Q: The target is a phosphodiesterase from Mollusca, with the sequence MGNGSSFEQAKTVFLEINGKEEKIIFSRHTSSRDIHELIAQAANVNKHAIITLRDRNGAHVSVSPTMPQNTSANPYKVHAKDPPAPTGKI
The starting antibody's heavy-chain and light-chain variable domains, each numbered straight through, are VH: EVQLVESGGGLVQPGGSLRLSCAASGFNFRFYAIHWVRQAPGKGLEWVASISGGDGSTSYADSVKGRFTISADTSKNTAYLQMNSLRAEDTAVYYCARGPSLGGFLPLLYNRRIYWGQGTLVTVSS VL: DIQMTQSPSSLSASVGDRVTITCRASQSIDDDLAWYQQKPGKAPKLLIYSASRLESGVPSRFSGSRSGTDFTLTISSLQPEDFATYYCQQSKSPWTFGQGTKVEIK
Every structure and every effect on binding discussed here is computed, not measured. The first design makes three heavy-chain swaps: Phe31Tyr in the first binding loop (CDR-H1), and Leu108Glu and Tyr110Arg in the third (CDR-H3). What happens?

A: Together they are predicted to diminish binding sharply, so the starting antibody remains the best design so far. In it, heavy-chain Phe31 rests against the target's Glu37 and Leu38. Leu108 touches Ile25 and pairs with it backbone to backbone, and Tyr110 does the same with Lys23 while also touching Ile25. With the swaps, the model no longer places the antibody reliably. A likely factor is charge: Glu108 would put a charged group against greasy Ile25, and Arg110 would sit near Lys23, which is also positive. The three effects can't be separated.

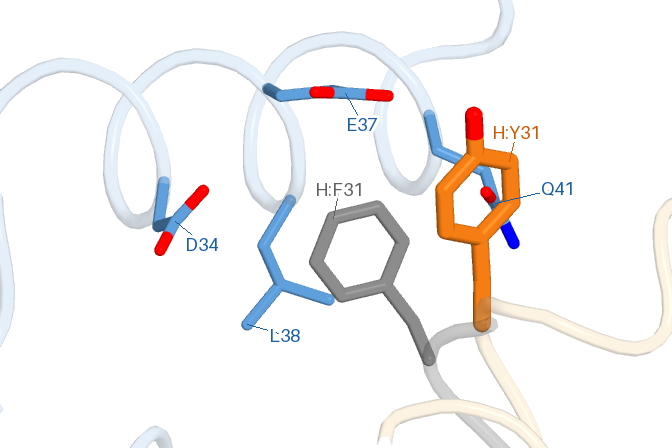
Heavy-chain Phe31Tyr near target residues Asp34, Glu37, Leu38 and Gln41, with the variant laid onto the earlier design's pose; the old side chain is gray, the new one orange and the target's residues blue. These views use one predicted model apiece and draw its polar contacts as dashes; the text goes by what most predictions agree on, which may be fewer bonds.

Q: Next is a single swap in CDR-H1, heavy-chain Arg30Gly. How does it fare?

A: It is predicted to diminish binding by a wide margin, and Arg30 stays. Arg30 forms salt bridges with two acidic target residues, Asp34 and Glu37. Glycine has no side chain to replace them, and no dependable pose emerges. As the only change, it suggests that the lost positive charge matters a great deal.

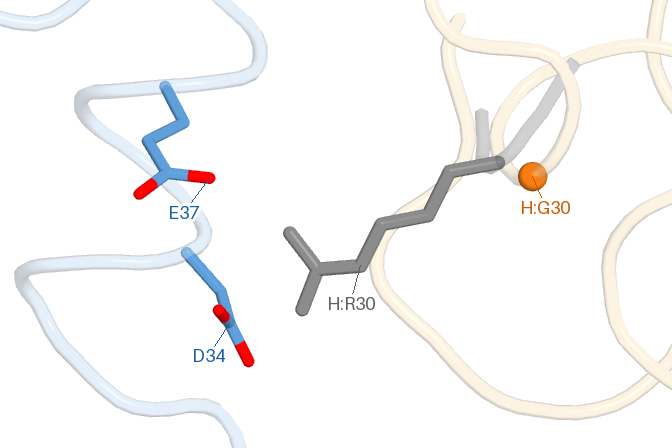
Heavy-chain Arg30Gly, with target residues Asp34 and Glu37.

Q: Now three heavy-chain swaps at once: Phe27Glu and Asn28Gly in CDR-H1, and Leu108Tyr in CDR-H3. What do they do?

A: The trio is predicted to boost binding, and all three swaps are carried forward. Phe27 had no steady contact with the target, whereas Glu27 now lies against Gln41, a polar partner that suits it. Gly28 keeps the backbone hydrogen bond to Gln41 that Asn28 made, so that bond never depended on the side chain. Tyr108 keeps both the backbone pairing and the side-chain contact with Ile25. The pose also shifts, moving heavy-chain Arg113 away from the target's Lys20, a neighbor of like charge. Any of these could contribute, and the design doesn't show which does.

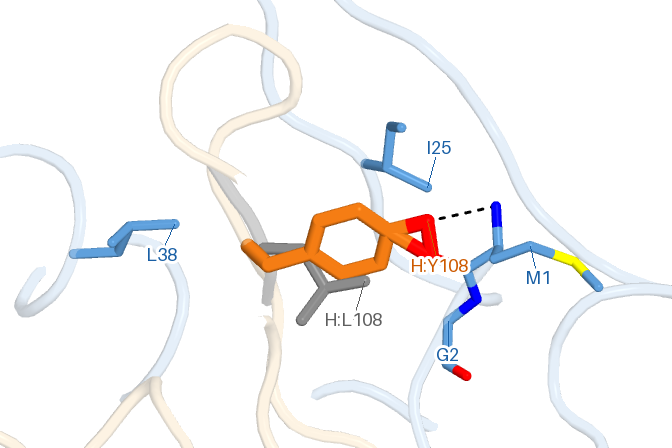
Heavy-chain Leu108Tyr, with target residues Met1, Gly2, Ile25 and Leu38.

Q: The next design swaps three neighbors in CDR-H3: heavy-chain Leu106Phe, Tyr108Ala and Leu109Met. What is the result?

A: This set is predicted to diminish binding severely, and none of it is kept. Beforehand, Leu106 touches Asp34, Tyr108 covers and pairs with Ile25, and Leu109 sits against Leu38. Afterward the model has no trustworthy placement to compare. Alanine is much smaller than tyrosine, so lost cover over Ile25 may be part of the story, but the other two swaps can't be ruled out.

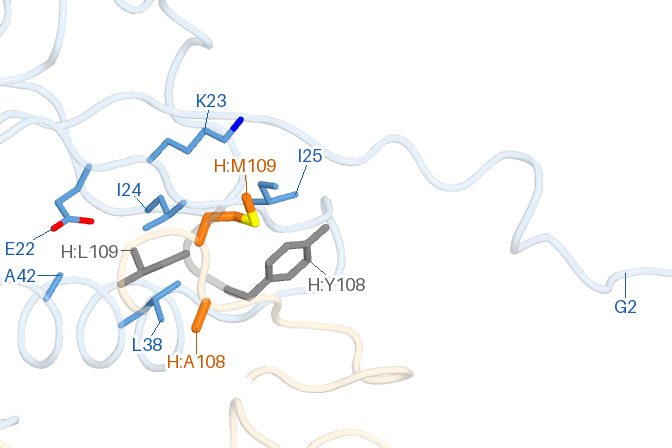
Heavy-chain Leu109Met and Tyr108Ala, with target residues Gly2, Glu22, Lys23, Ile24, Ile25, Leu38 and Ala42.

Q: What if heavy-chain Tyr108 alone changes, as Tyr108Ile?

A: Binding is predicted to stay about the same, so the best design so far keeps Tyr108. Ile108 retains the backbone pairing with Ile25 but loses the steady side-chain contact. Elsewhere, heavy-chain Tyr32 gains a hydrogen bond to Gln41, which may offset that loss. A bulky greasy side chain seems tolerable here.

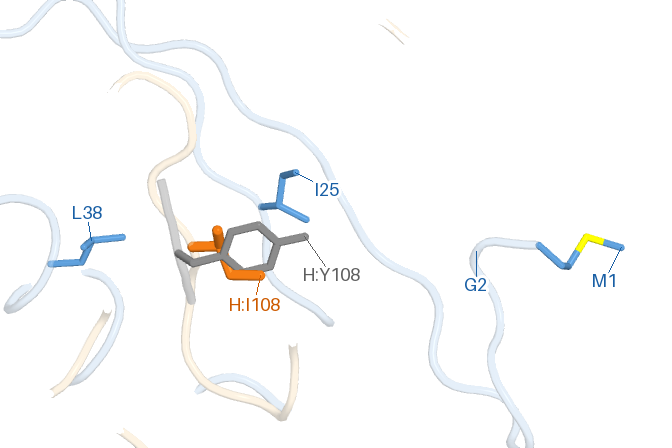
Heavy-chain Tyr108Ile, with target residues Met1, Gly2, Ile25 and Leu38.

Q: The next design spans both chains: heavy-chain Arg30Asn in CDR-H1, heavy-chain Ser101Tyr in CDR-H3 and light-chain Ser50Ile in CDR-L2. How does it do?

A: It is predicted to diminish binding heavily, and the swaps are dropped. Arg30 bridges Asp34 and Glu37, despite the target's own Arg33 being close by. Neither heavy-chain Ser101 nor light-chain Ser50 has a steady target contact to lose. No settled pose remains with the swaps in place. Uncharged asparagine can't form those salt bridges, which fits the earlier glycine result, though the two added bulky side chains may also do harm.

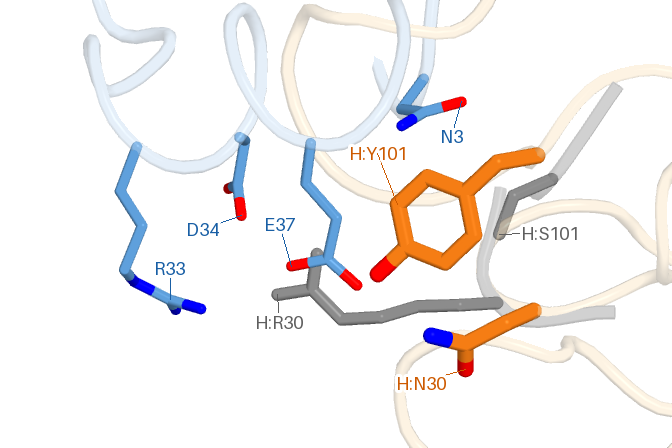
Heavy-chain Arg30Asn and Ser101Tyr near target residues Asn3, Arg33, Asp34 and Glu37, with the variant laid onto the earlier design's pose.

Q: Back to CDR-H3, with heavy-chain Tyr108Gly alone. What changes?

A: This swap is predicted to diminish binding greatly, and Tyr108 stays. Tyr108 both touches Ile25 and pairs with its backbone. Glycine could in principle still pair, but it offers no side chain to cover Ile25, and the model loses its grip on the pose. Since isoleucine was tolerated, side-chain bulk appears to be what is missing.

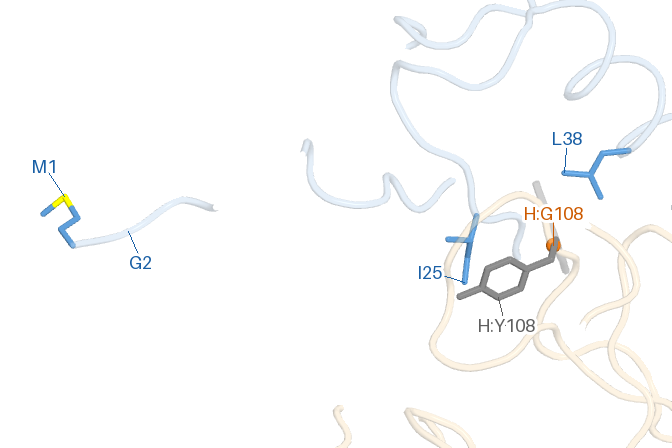
Heavy-chain Tyr108Gly, with target residues Met1, Gly2, Ile25 and Leu38.

Q: Now two heavy-chain swaps: Tyr32Trp in CDR-H1 and Asn111Tyr in CDR-H3. What do they do?

A: The pair is predicted to boost binding strongly, and both swaps join the best design so far. Tyr32 only grazed Gln41, while the larger Trp32 rests firmly on it. Asn111 had just a slight contact with Lys23, while Tyr111 spreads over Glu21, Glu22 and Lys23 and hydrogen-bonds to Glu21. The pose moves too: Glu27 now meets Asn46 instead of Gln41, Phe31 gains Gln41, Leu106 leaves Asp34, and Arg113 is again near Lys20. The added aromatic surface is a likely source of the gain, but it can't be divided between the two swaps.

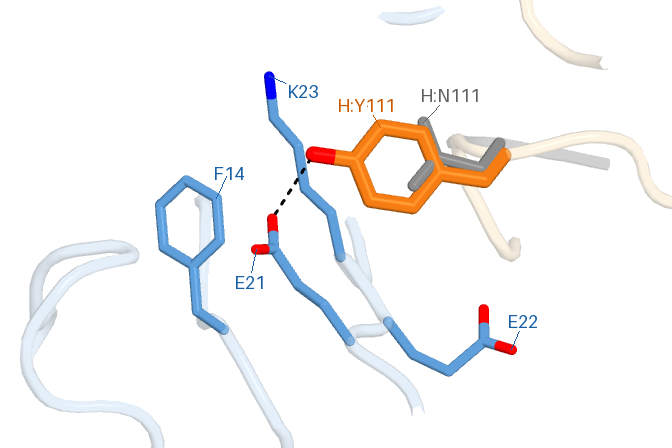
Heavy-chain Asn111Tyr, with target residues Phe14, Glu21, Glu22 and Lys23.

Q: On that new background, what does heavy-chain Tyr108Asp do?

A: It is predicted to diminish binding drastically, so Tyr108 is retained. Tyr108 still covers Ile25 and pairs with its backbone. Aspartate is smaller and negatively charged, a poor match for a greasy neighbor, and the model can't settle on a pose for it.

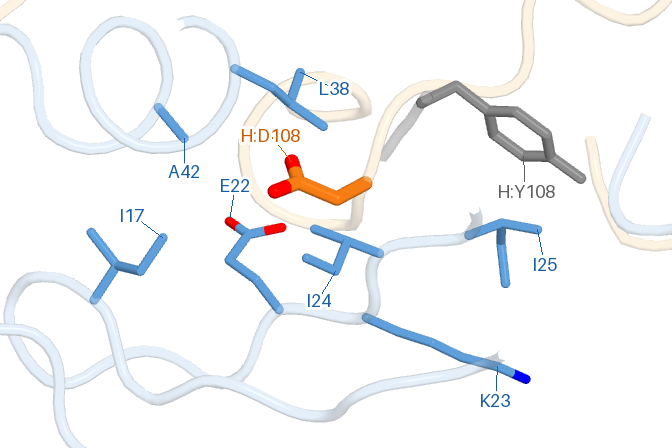
Heavy-chain Tyr108Asp near target residues Ile17, Glu22, Lys23, Ile24, Ile25, Leu38 and Ala42, with the variant laid onto the earlier design's pose.

Q: Three CDR-H3 swaps come next: heavy-chain Leu106Ala, Tyr108His and Tyr111Pro. What is the effect?

A: Together they are predicted to diminish binding very markedly, and all three are discarded. Since the last shift in pose, Leu106 touches Ile25, Phe26 and Ser27. Tyr108 holds Ile25, and Tyr111 holds Glu21, Glu22 and Lys23. The variant has no dependable placement. Proline lacks tyrosine's aromatic ring and hydroxyl, so losing Tyr111's contacts may weigh heavily, but this design alone can't assign the blame.

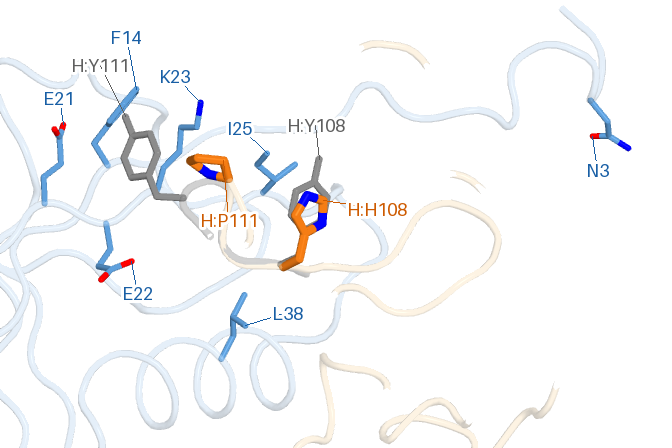
Heavy-chain Tyr108His and Tyr111Pro, with target residues Asn3, Phe14, Glu21, Glu22, Lys23, Ile25 and Leu38.

Q: What about heavy-chain Arg30Leu in CDR-H1?

A: The swap is predicted to diminish binding profoundly, and arginine stays. Arg30 still bridges Asp34 and Glu37. Leucine has bulk but no charge, so it can't answer those two acids, and the pose becomes unreliable. Size alone evidently doesn't stand in for arginine here.

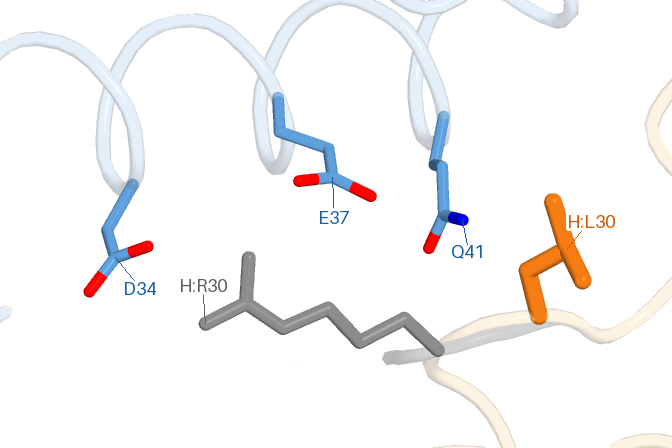
Heavy-chain Arg30Leu near target residues Asp34, Glu37 and Gln41, with the variant laid onto the earlier design's pose.

Q: And heavy-chain Arg30Gln, which is polar?

A: That, too, is predicted to diminish binding by a large amount, and it isn't adopted. Glutamine can hydrogen-bond but carries no charge, so the salt bridges to Asp34 and Glu37 have no replacement. Again the model gives no firm pose. Polarity without positive charge seems insufficient.

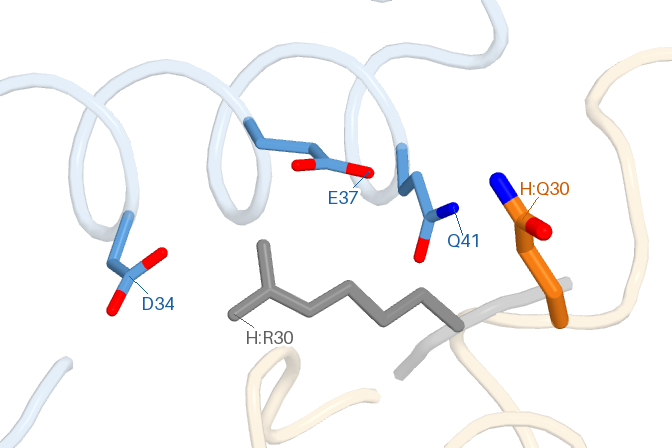
Heavy-chain Arg30Gln near target residues Asp34, Glu37 and Gln41, with the variant laid onto the earlier design's pose.

Q: The next design pairs heavy-chain Gly28Ser in CDR-H1 with Arg113Gly in CDR-H3. How does it compare?

A: It is predicted to diminish binding, and both swaps are left out. Residue 28 makes only a faint contact with Gln41 either way. Arg113 lies along Lys20 despite their like charges, and Gly113 has no steady contact at all. Around them, Phe31 and Trp32 come off Gln41, and Glu27 trades Asn46 for Gln41. Leu106 gains Asp34 and Pro107 gains Ile24. The lost aromatic contacts may outweigh the gains, but neither swap can be singled out.

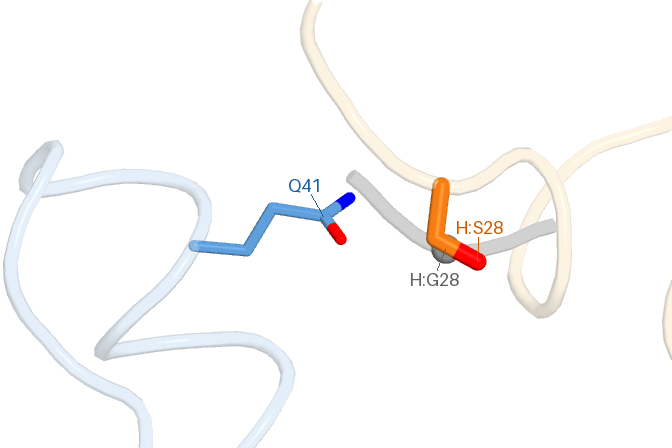
Heavy-chain Gly28Ser near target residue Gln41, with the old binder laid onto the new pose.

Q: Now heavy-chain Gly28Pro in CDR-H1 together with Tyr111Trp in CDR-H3. What follows?

A: This pair is predicted to diminish binding, so Gly28 and Tyr111 remain. Pro28 touches Gln41 as lightly as glycine did. Trp111 still covers Glu21, Glu22 and Lys23 but loses tyrosine's hydrogen bond to Glu21. Glu27 also leaves Asn46, while Leu106 picks up Asp34. The missing hydrogen bond is a plausible cost, though the proline may share in it.

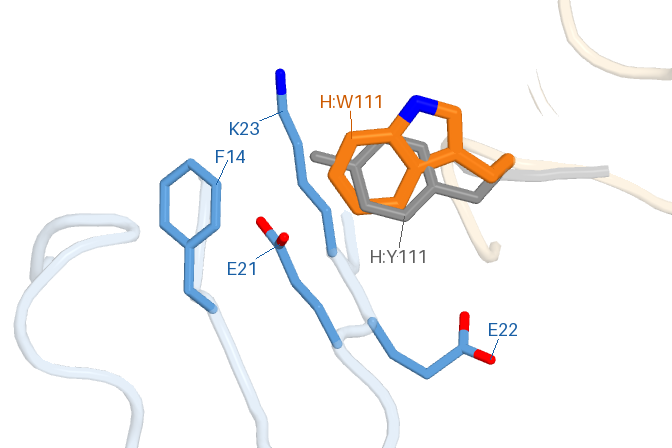
Heavy-chain Tyr111Trp, with target residues Phe14, Glu21, Glu22 and Lys23.

Q: Three heavy-chain swaps follow: Gly26Ala and Phe29Ile in CDR-H1, and Leu106Asn in CDR-H3. What happens?

A: They are predicted to diminish binding steeply, and none is kept. Gly26 and Phe29 had only passing contacts, with Asn44 and Gln41, and both disappear. Leu106 had rested on Ile25, Phe26 and Ser27, but Asn106 merely brushes Ile25. Polar asparagine suits that largely greasy patch less well, which may explain part of the drop.

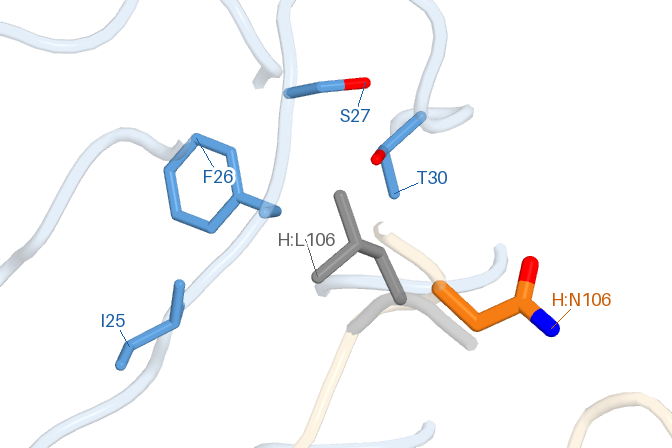
Heavy-chain Leu106Asn, with target residues Ile25, Phe26, Ser27 and Thr30.

Q: What does heavy-chain Leu106Ala do by itself?

A: It is predicted to boost binding, and Ala106 is carried forward. The smaller side chain keeps Phe26 but gives up Ile25 and Ser27. Meanwhile, Arg113 gains a salt bridge with Glu22, an attraction between opposite charges that may more than repay the loss. It also suggests that Leu106Ala wasn't what sank the earlier trio containing it.

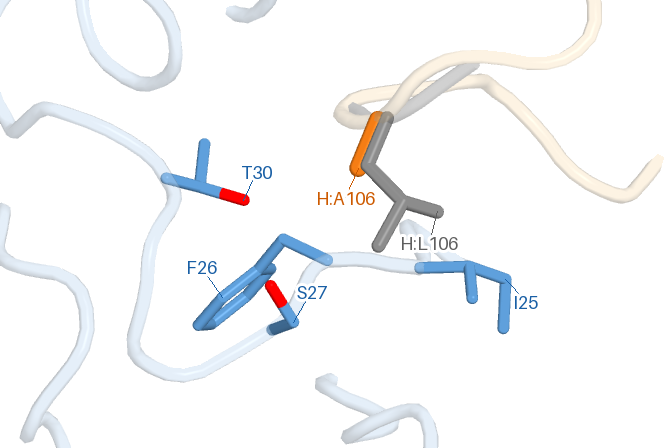
Heavy-chain Leu106Ala, with target residues Ile25, Phe26, Ser27 and Thr30.

Q: And heavy-chain Glu27Phe in CDR-H1 with Pro107Val in CDR-H3?

A: The two are predicted to diminish binding greatly, so neither is retained. Glu27 hydrogen-bonds to Asn46, whereas Phe27 only skims Asn44. Val107 keeps all of Pro107's contacts, with Thr30, Asp34, Ile35 and Leu38, and adds Phe26. Ala106 gains Thr30, but Phe31 loses its backbone hydrogen bond to Gln41. Replacing polar Glu27 with a greasy ring may hurt beside asparagine, yet the contacts don't fully explain so large a drop.

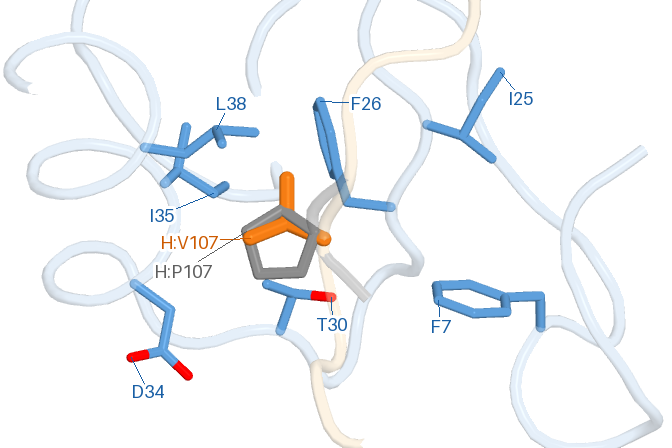
Heavy-chain Pro107Val, with target residues Phe7, Ile25, Phe26, Thr30, Asp34, Ile35 and Leu38.

Q: Which design ends up best?

A: The one with heavy-chain Phe27Glu, Asn28Gly, Tyr32Trp, Leu106Ala, Leu108Tyr and Asn111Tyr, predicted to bind far better than the starting antibody. Its sequence is VH: EVQLVESGGGLVQPGGSLRLSCAASGEGFRFWAIHWVRQAPGKGLEWVASISGGDGSTSYADSVKGRFTISADTSKNTAYLQMNSLRAEDTAVYYCARGPSLGGFAPYLYYRRIYWGQGTLVTVSS VL: DIQMTQSPSSLSASVGDRVTITCRASQSIDDDLAWYQQKPGKAPKLLIYSASRLESGVPSRFSGSRSGTDFTLTISSLQPEDFATYYCQQSKSPWTFGQGTKVEIK

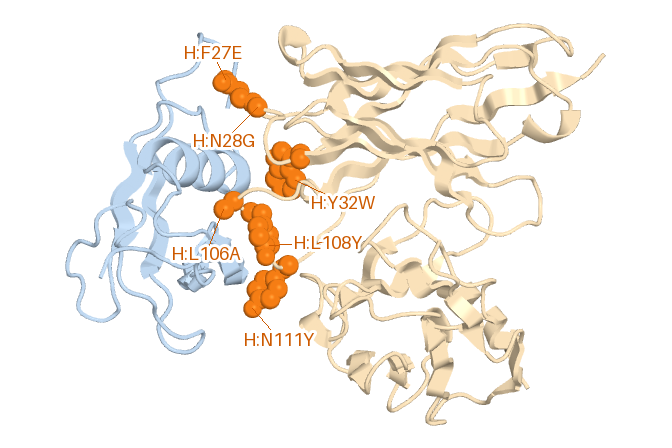
The whole final complex, with the target pale blue, the binder pale orange and the side chains that differ from the start shown as orange spheres.

Q: What does this target want from a binder?

A: The predictions favor a heavy chain that does most of the work. Position 30 needs arginine's positive charge for Asp34 and Glu37: glycine, leucine and glutamine each failed alone in the model, and asparagine failed in company. Position 108 needs bulk over Ile25. Tyrosine and isoleucine score alike, glycine and aspartate fare far worse, and alanine, glutamate and histidine appear only in losing combinations.

Position 111 favors tyrosine, which covers Glu21, Glu22 and Lys23 and hydrogen-bonds to Glu21, while Trp32 suits Gln41. Those two arrived together, so their shares are unknown. At position 106, small alanine beats leucine, and asparagine looks unpromising, though it was tried only alongside other swaps. Glu27 near Asn46, Gly28, Pro107 and Arg113 are best kept, with less certainty, because their replacements were never tested alone. Light-chain Arg53 adds a salt bridge with Glu21 and was never varied.

In short, the predictions favor positive charge facing the target's acids, bulk over Ile25 and aromatic rings along Gln41 and the Glu21 to Lys23 strand. They advise against removing Arg30's charge, or placing a very small or negatively charged residue at position 108.